# Changing a nanobody's loops against a phosphoglycerate mutase

The target was a phosphoglycerate mutase from the Parcubacteria group, possibly just one domain of it. The site covered a helix face and the neighbouring loops and strands. The binder was a 114-residue nanobody, numbered sequentially here rather than by an antibody scheme. Every structure and binding effect was predicted by computer, not measured.

Target sequence: MRLYIDVMRHAHATKVPGVDDLYRPLSEMGISQALAARDRYRNEFEKIRLVLHSPAPRALCTAAIIIGEVRQPFINVDRLWTFRNQRFGNQQWQAFDKYGYELPKYLEDPVAAEAMHYFGSHAAIEVLNQMDLMLGLGDYDGDIVIVAGHAVCSNFLAFHLSGKQDDNVFKIALAETRRLRLVFEDGKYVGIAKDDH

Starting nanobody: QVQLVETGGGLVQPGGSLRLSCTASGFTISGYDMTWYRQAPGKQRELVAVISSAGGSTNYTDSVRGRFTISRDNTKNMVYLQMNSLKPEDTAVYYCNVRFSKSWGQGTQVTVSS

Structure prediction before any mutation:
Amino acid sequence: MRLYIDVMRHAHATKVPGVDDLYRPLSEMGISQALAARDRYRNEFEKIRLVLHSPAPRALCTAAIIIGEVRQPFINVDRLWTFRNQRFGNQQWQAFDKYGYELPKYLEDPVAAEAMHYFGSHAAIEVLNQMDLMLGLGDYDGDIVIVAGHAVCSNFLAFHLSGKQDDNVFKIALAETRRLRLVFEDGKYVGIAKDDH
Amino acid sequence: QVQLVETGGGLVQPGGSLRLSCTASGFTISGYDMTWYRQAPGKQRELVAVISSAGGSTNYTDSVRGRFTISRDNTKNMVYLQMNSLKPEDTAVYYCNVRFSKSWGQGTQVTVSS
Repeated sequence: MRLYIDVMRHAHATKVPGVDDLYRPLSEMGISQALAARDRYRNEFEKIRLVLHSPAPRALCTAAIIIGEVRQPFINVDRLWTFRNQRFGNQQWQAFDKYGYELPKYLEDPVAAEAMHYFGSHAAIEVLNQMDLMLGLGDYDGDIVIVAGHAVCSNFLAFHLSGKQDDNVFKIALAETRRLRLVFEDGKYVGIAKDDH
Repeated sequence: QVQLVETGGGLVQPGGSLRLSCTASGFTISGYDMTWYRQAPGKQRELVAVISSAGGSTNYTDSVRGRFTISRDNTKNMVYLQMNSLKPEDTAVYYCNVRFSKSWGQGTQVTVSS
């Protein structure tokens, strides 16, 4: 059986004075981006089995606008955003402040890389656990699991979902609403789908 | 025909150790990531540990990280879980499987009790 995991970057969000960064809403541009992104799933809506999203509303809203369906489970996965370890959480925030979306800079800085791999490792376990709970209920051939998250974080998550074997996930800078499509055949990771970054 | 048989469970005191074994038949594990799961009474099955197909990469849930070690022997078609510093919260039936499997073995019972 073939399974796809789409690790997706949320659409454009805006800052609201006095509001915690976690709760930044989608901007008008972000809503337009997500609406346009529906075309990428036009012939696959019935294949979407599960949506996992970070606790950030912008991640949830991006996925909800794109698929438009109300019959799939949407499950919050705190690990797609939250930092359970104070040291690594501080290092991750410092890397965000320093490098923003410049993915190669995270890989070049051992402190940032360590924190991001800590994130990716813990996020991947939680994603896999949620998927096992849902996929154990039936046939999933050709099904898609959406994981709606954040720039840079999504690349590290994808690396860990591959079993730490596919460095090609780091060669792709995700634009807003774009995804890395990870391909599994009978539970075996086989690579990134060629298109749609 | 595909079969996974878990062994090595038992009763152990808190702080003790157990080594679980998983024997696969009907397929070769060498191409697959292998996973240990556990299910405590009244709870859903949860992922415990993952090991990559080549054996070079492992990952663990937070509750067992640093205490449990997953390993594999592809020549024997076996997967192992070394469980150290066992706690009552580790009491469960333990299962091994390939990722995203539809079918399960009987598992092996681990009971940690004083």

The nanobody's framework lay along the helix, with L47 against target I125, L128 and N129. Its CDR3 residue F100 sat among target L3, L128, M131, Y140 and F184, while CDR1 faced target K188 and CDR2 reached target K164. Each step modified the template, meaning the best design up to that point.

## CDR1 and the neighbouring loops

The Y32D+V50I variant lost a great deal of predicted affinity. Binder Y32 had rested on target K188, and V50 in CDR2 had grazed target I125. Aspartate near lysine might suggest a salt bridge, but no reliable complex emerged, and neither change could be blamed alone.

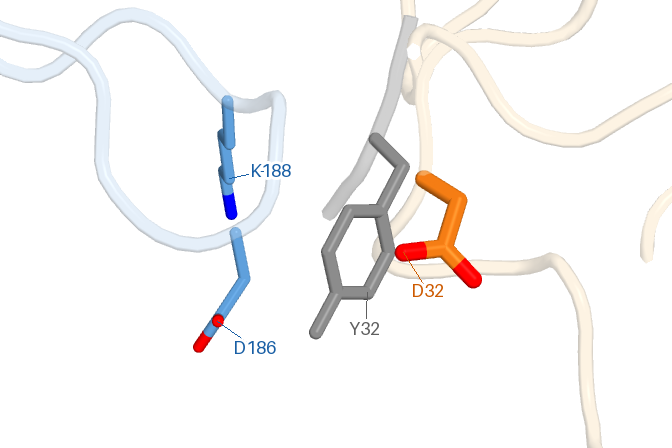
Y32D near target D186 and K188, with close-ups coloured gray for the old side chain, orange for the new and blue for the target. Each close-up shows one of several predicted models, with close polar atoms joined by dashes; the description keeps to bonds found in a majority of the models.

With A54G, the binder was predicted to grip about the same. Neither residue made a lasting target contact from this CDR2 position, so the methyl group seemed dispensable. The template stayed.

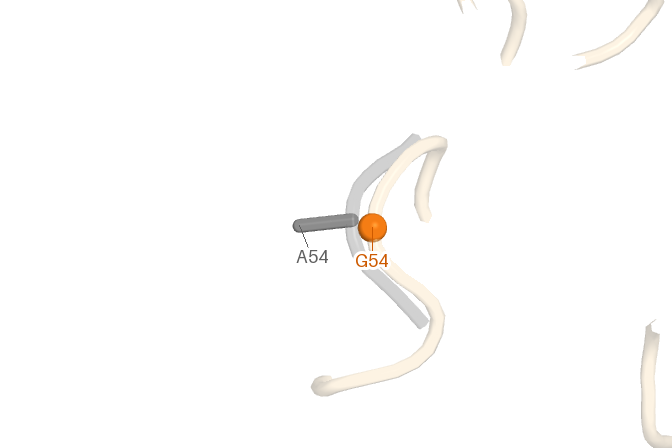
A54G, with no target residue near enough to draw.

Once G31L+T58S+R99T was introduced, the modelled interaction weakened sharply, leaving no trustworthy pose. Binder G31 and T58 had made little or no contact, but R99 had lain against target L128 and hydrogen-bonded to the backbone of target L161. Threonine may have been too short to replace it.

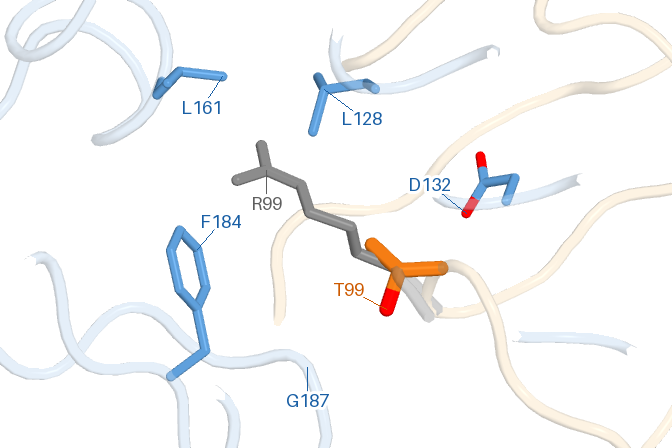
R99T laid onto the earlier pose, beside target L128, L161 and F184.

The binder was next altered by Y32V+R99L+S101G, which tightened its predicted grip and made it the template. Binder L99 traded arginine's contacts for packing on target F184, plausibly a better match for these nonpolar surroundings. V32 only brushed target D186 and G187, and G101 gave up serine's marginal contact with target G136. Meanwhile, binder D33 gained a backbone-to-backbone hydrogen bond with target G187. The credit belonged to the set.

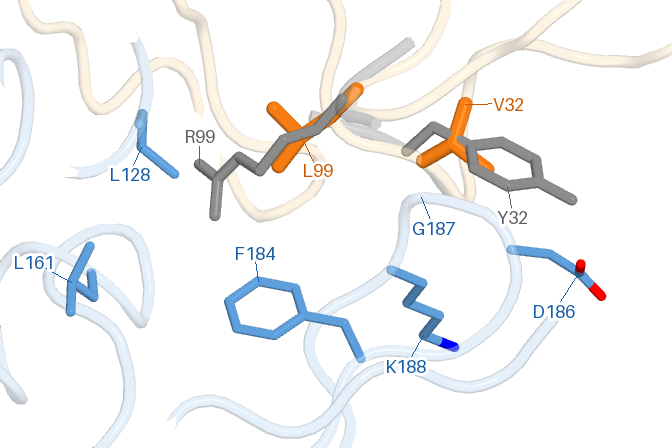
R99L and Y32V near target L128, F184, G187 and K188.

Computed affinity after S52N+S57I+L99S stood far below the template's, with no dependable pose. In CDR2, binder S52 had skimmed target G163, while S57 had hydrogen-bonded to that residue's backbone and leaned on target K164. Isoleucine has no hydroxyl to offer, and serine at 99 removed the nonpolar bulk that had met target F184. Either loss could have mattered.

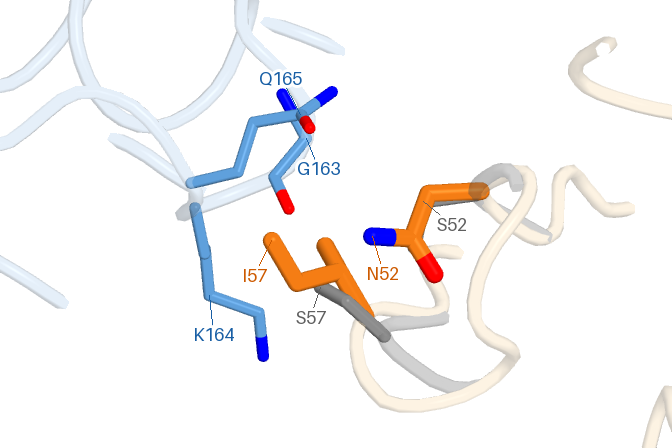
S57I and S52N laid onto the earlier pose, by target G163, K164 and Q165.

The G31L+D33F variant, set against the template, was predicted to be a stronger binder and replaced it. Binder F33 kept the backbone bond to target G187 and added packing on target S162, G163, F184 and Y189, while binder L99 picked up target L128. L31, like the glycine before it, hardly reached target K188. The ring was therefore the likelier contributor, covering aromatic surface that aspartate had left unused.

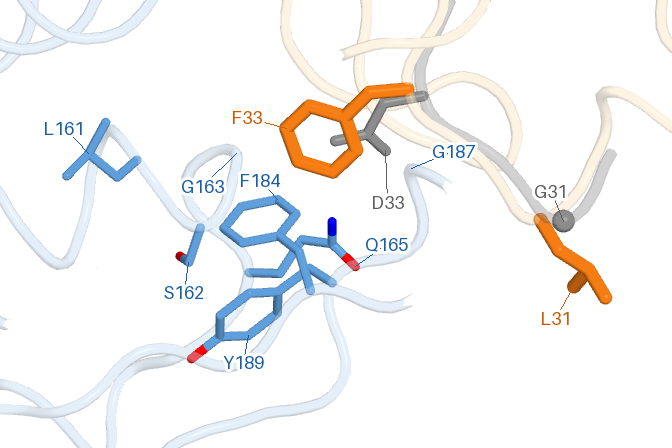
D33F and G31L with target S162, G163, F184, G187 and Y189.

The L31Y variant kept about the same predicted affinity and was not carried forward. Tyrosine also just skimmed target K188, and although binder S57 gained packing on target G163, position 31 seemed too peripheral for a ring to help.

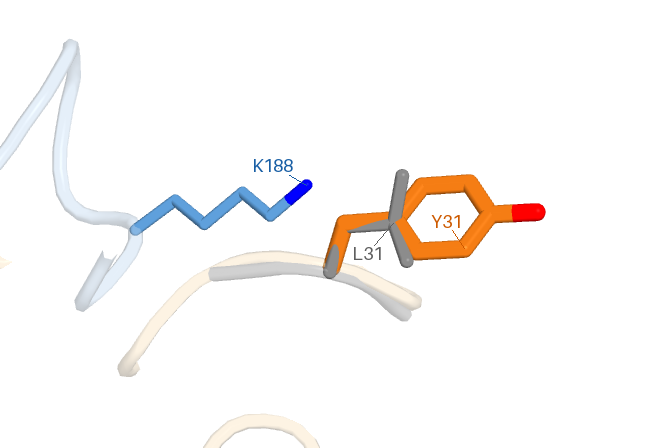
L31Y beside target K188.

## CDR2 and the target's 161–165 stretch

With G55N, the modelled binder gripped better and became the template. Glycine had made no consistent contact, whereas asparagine hydrogen-bonded to the backbone of target K164. Since this change came alone, the gain was its own, probably because a short amide suits a loop's exposed backbone.

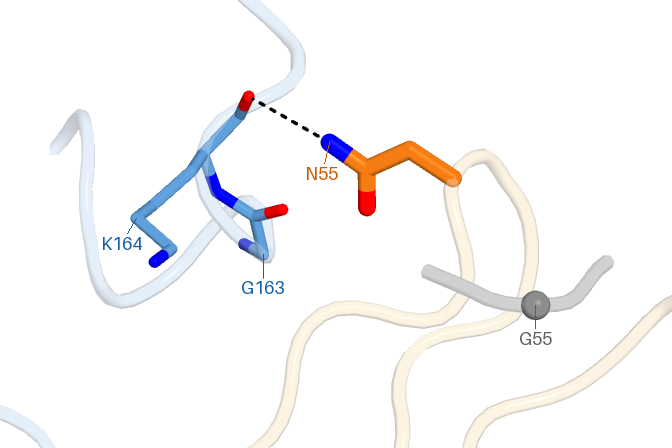
G55N near target G163 and K164, with the old binder laid onto the new pose.

Once F33Y+A54M was introduced, the predicted interaction weakened. Binder Y33 retained its contacts with target F184, G187 and Y189 and hydrogen-bonded to the backbone of target L161, S162 and G163. Binder F100 also gained target D132. However, M54, like alanine, scarcely met target Q165, and binder N55 lost its bond to target K164. Either the hydroxyl or the methionine may have disturbed the fit of CDR2.

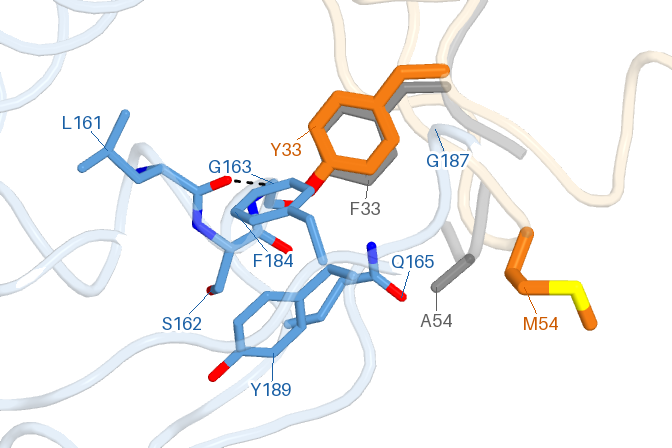
F33Y and A54M with target L161, S162, G163, Q165, F184 and Y189.

The binder was then altered by V32I+A54M+S57N, and its computed grip loosened greatly. Binder V32 had been packed on target G187, A54 had grazed target Q165, and S57 had engaged target G163 and K164. All the replacements were larger, so crowding was conceivable, but there was no credible pose to check.

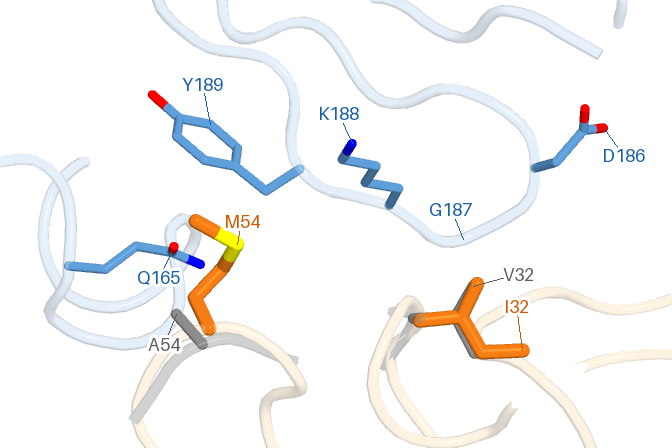
V32I and A54M laid onto the earlier pose, near target Q165, G187 and K188.

## CDR3 and the loops beside it

Predicted affinity after V98I+F100I+K102L stood far below the template's, and the binder could not be placed reliably. Its V98 had brushed target D186 and G187, and K102 had rested on target M1. F100 had filled a pocket of target L3, L128, M131, L135 and Y140, with a backbone hydrogen bond to Y140. A shorter, branched isoleucine may have filled that space poorly, though it was not tested alone.

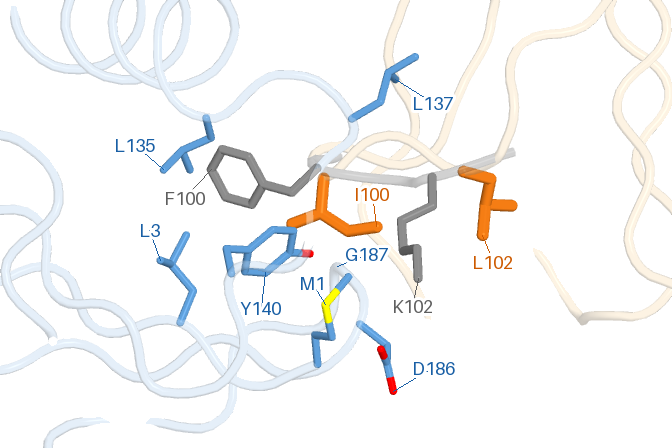
F100I and K102L laid onto the earlier pose, near target M1, L3, L135 and Y140.

The F33D+K102F variant was predicted to be a much weaker binder than the template. Binder F102 added target L137 and G138 to the M1 contact, but D33 kept only the backbone bond to target G187. Binder V32 and V50 also lost their packing on target G187 and I125, respectively. Together with the earlier gain from G31L+D33F, this pointed to the value of the ring at 33.

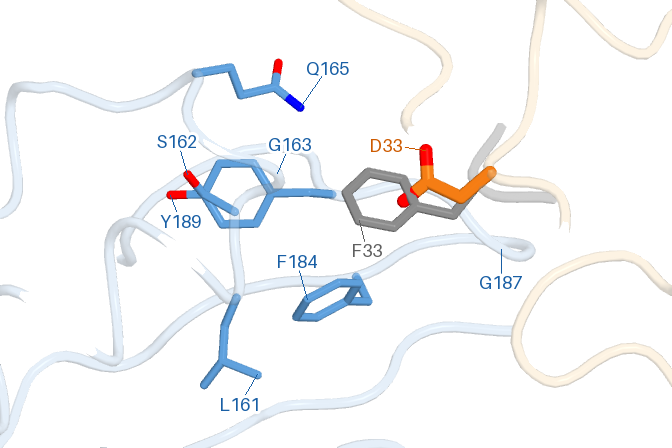
F33D with target S162, G163, F184, G187 and Y189.

## The CDR1 and CDR2 rim

The L31K+S53G+A54G variant gained predicted affinity and became the template. Where binder S53 had only grazed target Q165, G53 hydrogen-bonded to it through its own backbone, and binder V32 gained packing on target K188. K31 and G54 stayed marginal, like their predecessors. Glycine's flexibility may have let CDR2 settle closer, although A54G alone had been neutral on the starting design.

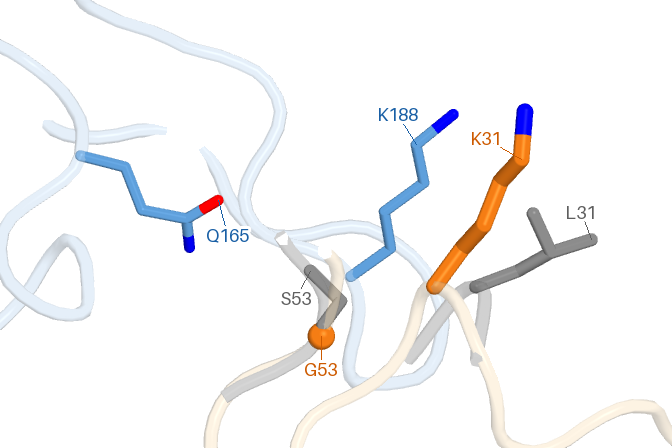
S53G and L31K near target Q165 and K188.

With V32W+G54H+N59A, the binder was expected to grip far worse, and no convincing complex formed. Binder V32 had fitted against target G187 and K188, and G54 had just reached target Q165. Besides adding bulk at those positions, the changes removed the amide of binder N59, which had hydrogen-bonded to target S121 and lain on target I125. Their effects could not be separated.

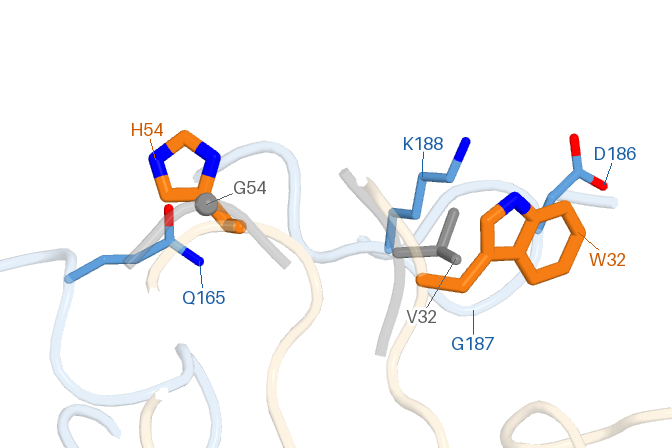
V32W and G54H laid onto the earlier pose, near target Q165, G187 and K188.

## The pocket and its surroundings

Once F100W+K102R was introduced, the modelled interaction persisted about unaltered, and the template stayed. Binder W100 kept phenylalanine's contacts and also reached target I5 and L128, while R102 added target L137 to M1. Binder F33, however, lost target Y189. The pocket evidently accepted a larger ring, with no net benefit from the pair.

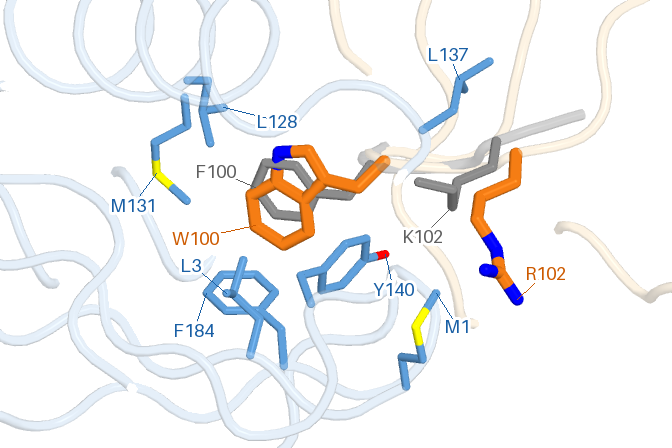
F100W and K102R with target M1, L3, L128, M131, L137, Y140 and F184.

The binder was altered by S52D, which loosened its predicted grip. Serine had lightly touched target G163 and Q165, and aspartate formed a hydrogen bond to Q165. But binder N55 lost its bond to target K164, V32 lost target K188, and F33 lost target S162. The larger side chain apparently gained its contact at its neighbours' expense.

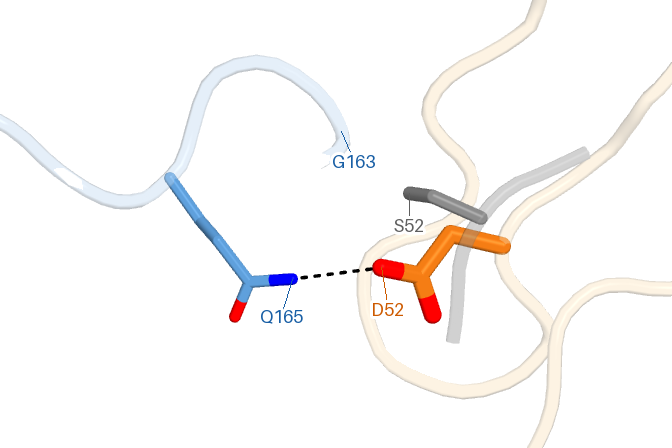
S52D beside target G163 and Q165.

Computed affinity after V32E+S57L+F100M stood far below the template's, with no reliable pose. The changes put a charge where binder V32 had packed on target G187 and K188, removed the S57 hydroxyl that had bonded to target G163, and swapped the pocket's ring for a flexible chain. Any of these could have contributed.

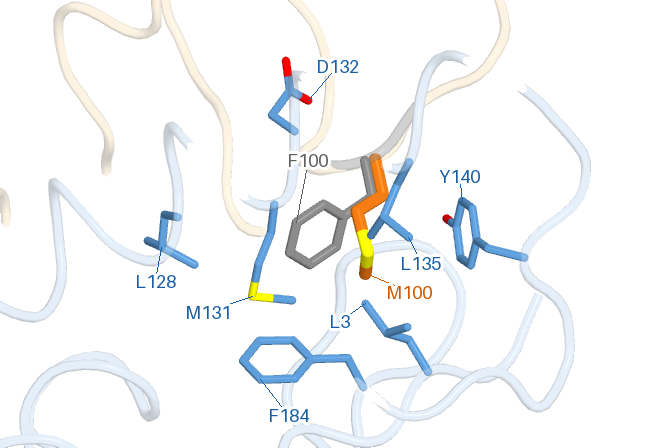
F100M laid onto the earlier pose, among target L3, L128, M131, L135, Y140 and F184.

## What this target wants

The best design came from the L31K+S53G+A54G step. Relative to the start, it carried G31K+Y32V+D33F+S53G+A54G+G55N+R99L+S101G and was predicted to bind far better, with a confidently modelled interface.

Final nanobody: QVQLVETGGGLVQPGGSLRLSCTASGFTISKVFMTWYRQAPGKQRELVAVISGGNGSTNYTDSVRGRFTISRDNTKNMVYLQMNSLKPEDTAVYYCNVLFGKSWGQGTQVTVSS

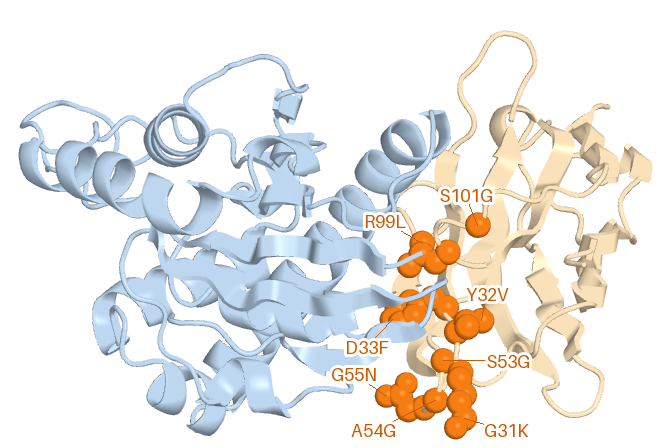
The whole final complex, with the target pale blue, the binder pale orange and side chains that differ from the start as orange spheres.

The predictions favored aromatic anchors at binder positions 33 and 100: phenylalanine against target F184 and Y189, and phenylalanine or tryptophan in the pocket around target L3, M131 and Y140. Modest nonpolar side chains supported them, with binder V32 on target G187 and K188, and L99 on target L128.

Against the target's 163–165 loop, they favored a compact CDR2 rich in hydrogen bonds, with S52, G53, N55 and S57. N55 was the only gain isolated by a single change.

The helix contacts persisted from start to finish: binder Y37 with target D132, Q44 with target L133, L47 with target I125, L128 and N129, N59 with target S121, R65 with target H122, and D62 in a salt bridge with target R79. Apart from N59, these positions were never varied.

The predictions argued directly against aspartate at binder position 52. On weaker evidence from combined changes, they also disfavored acids or tryptophan at 32, losing the ring at 33 or 100, bulk at 54, replacing S57, and small polar residues at 99. A new contact was not enough by itself, especially when existing ones were lost along the way.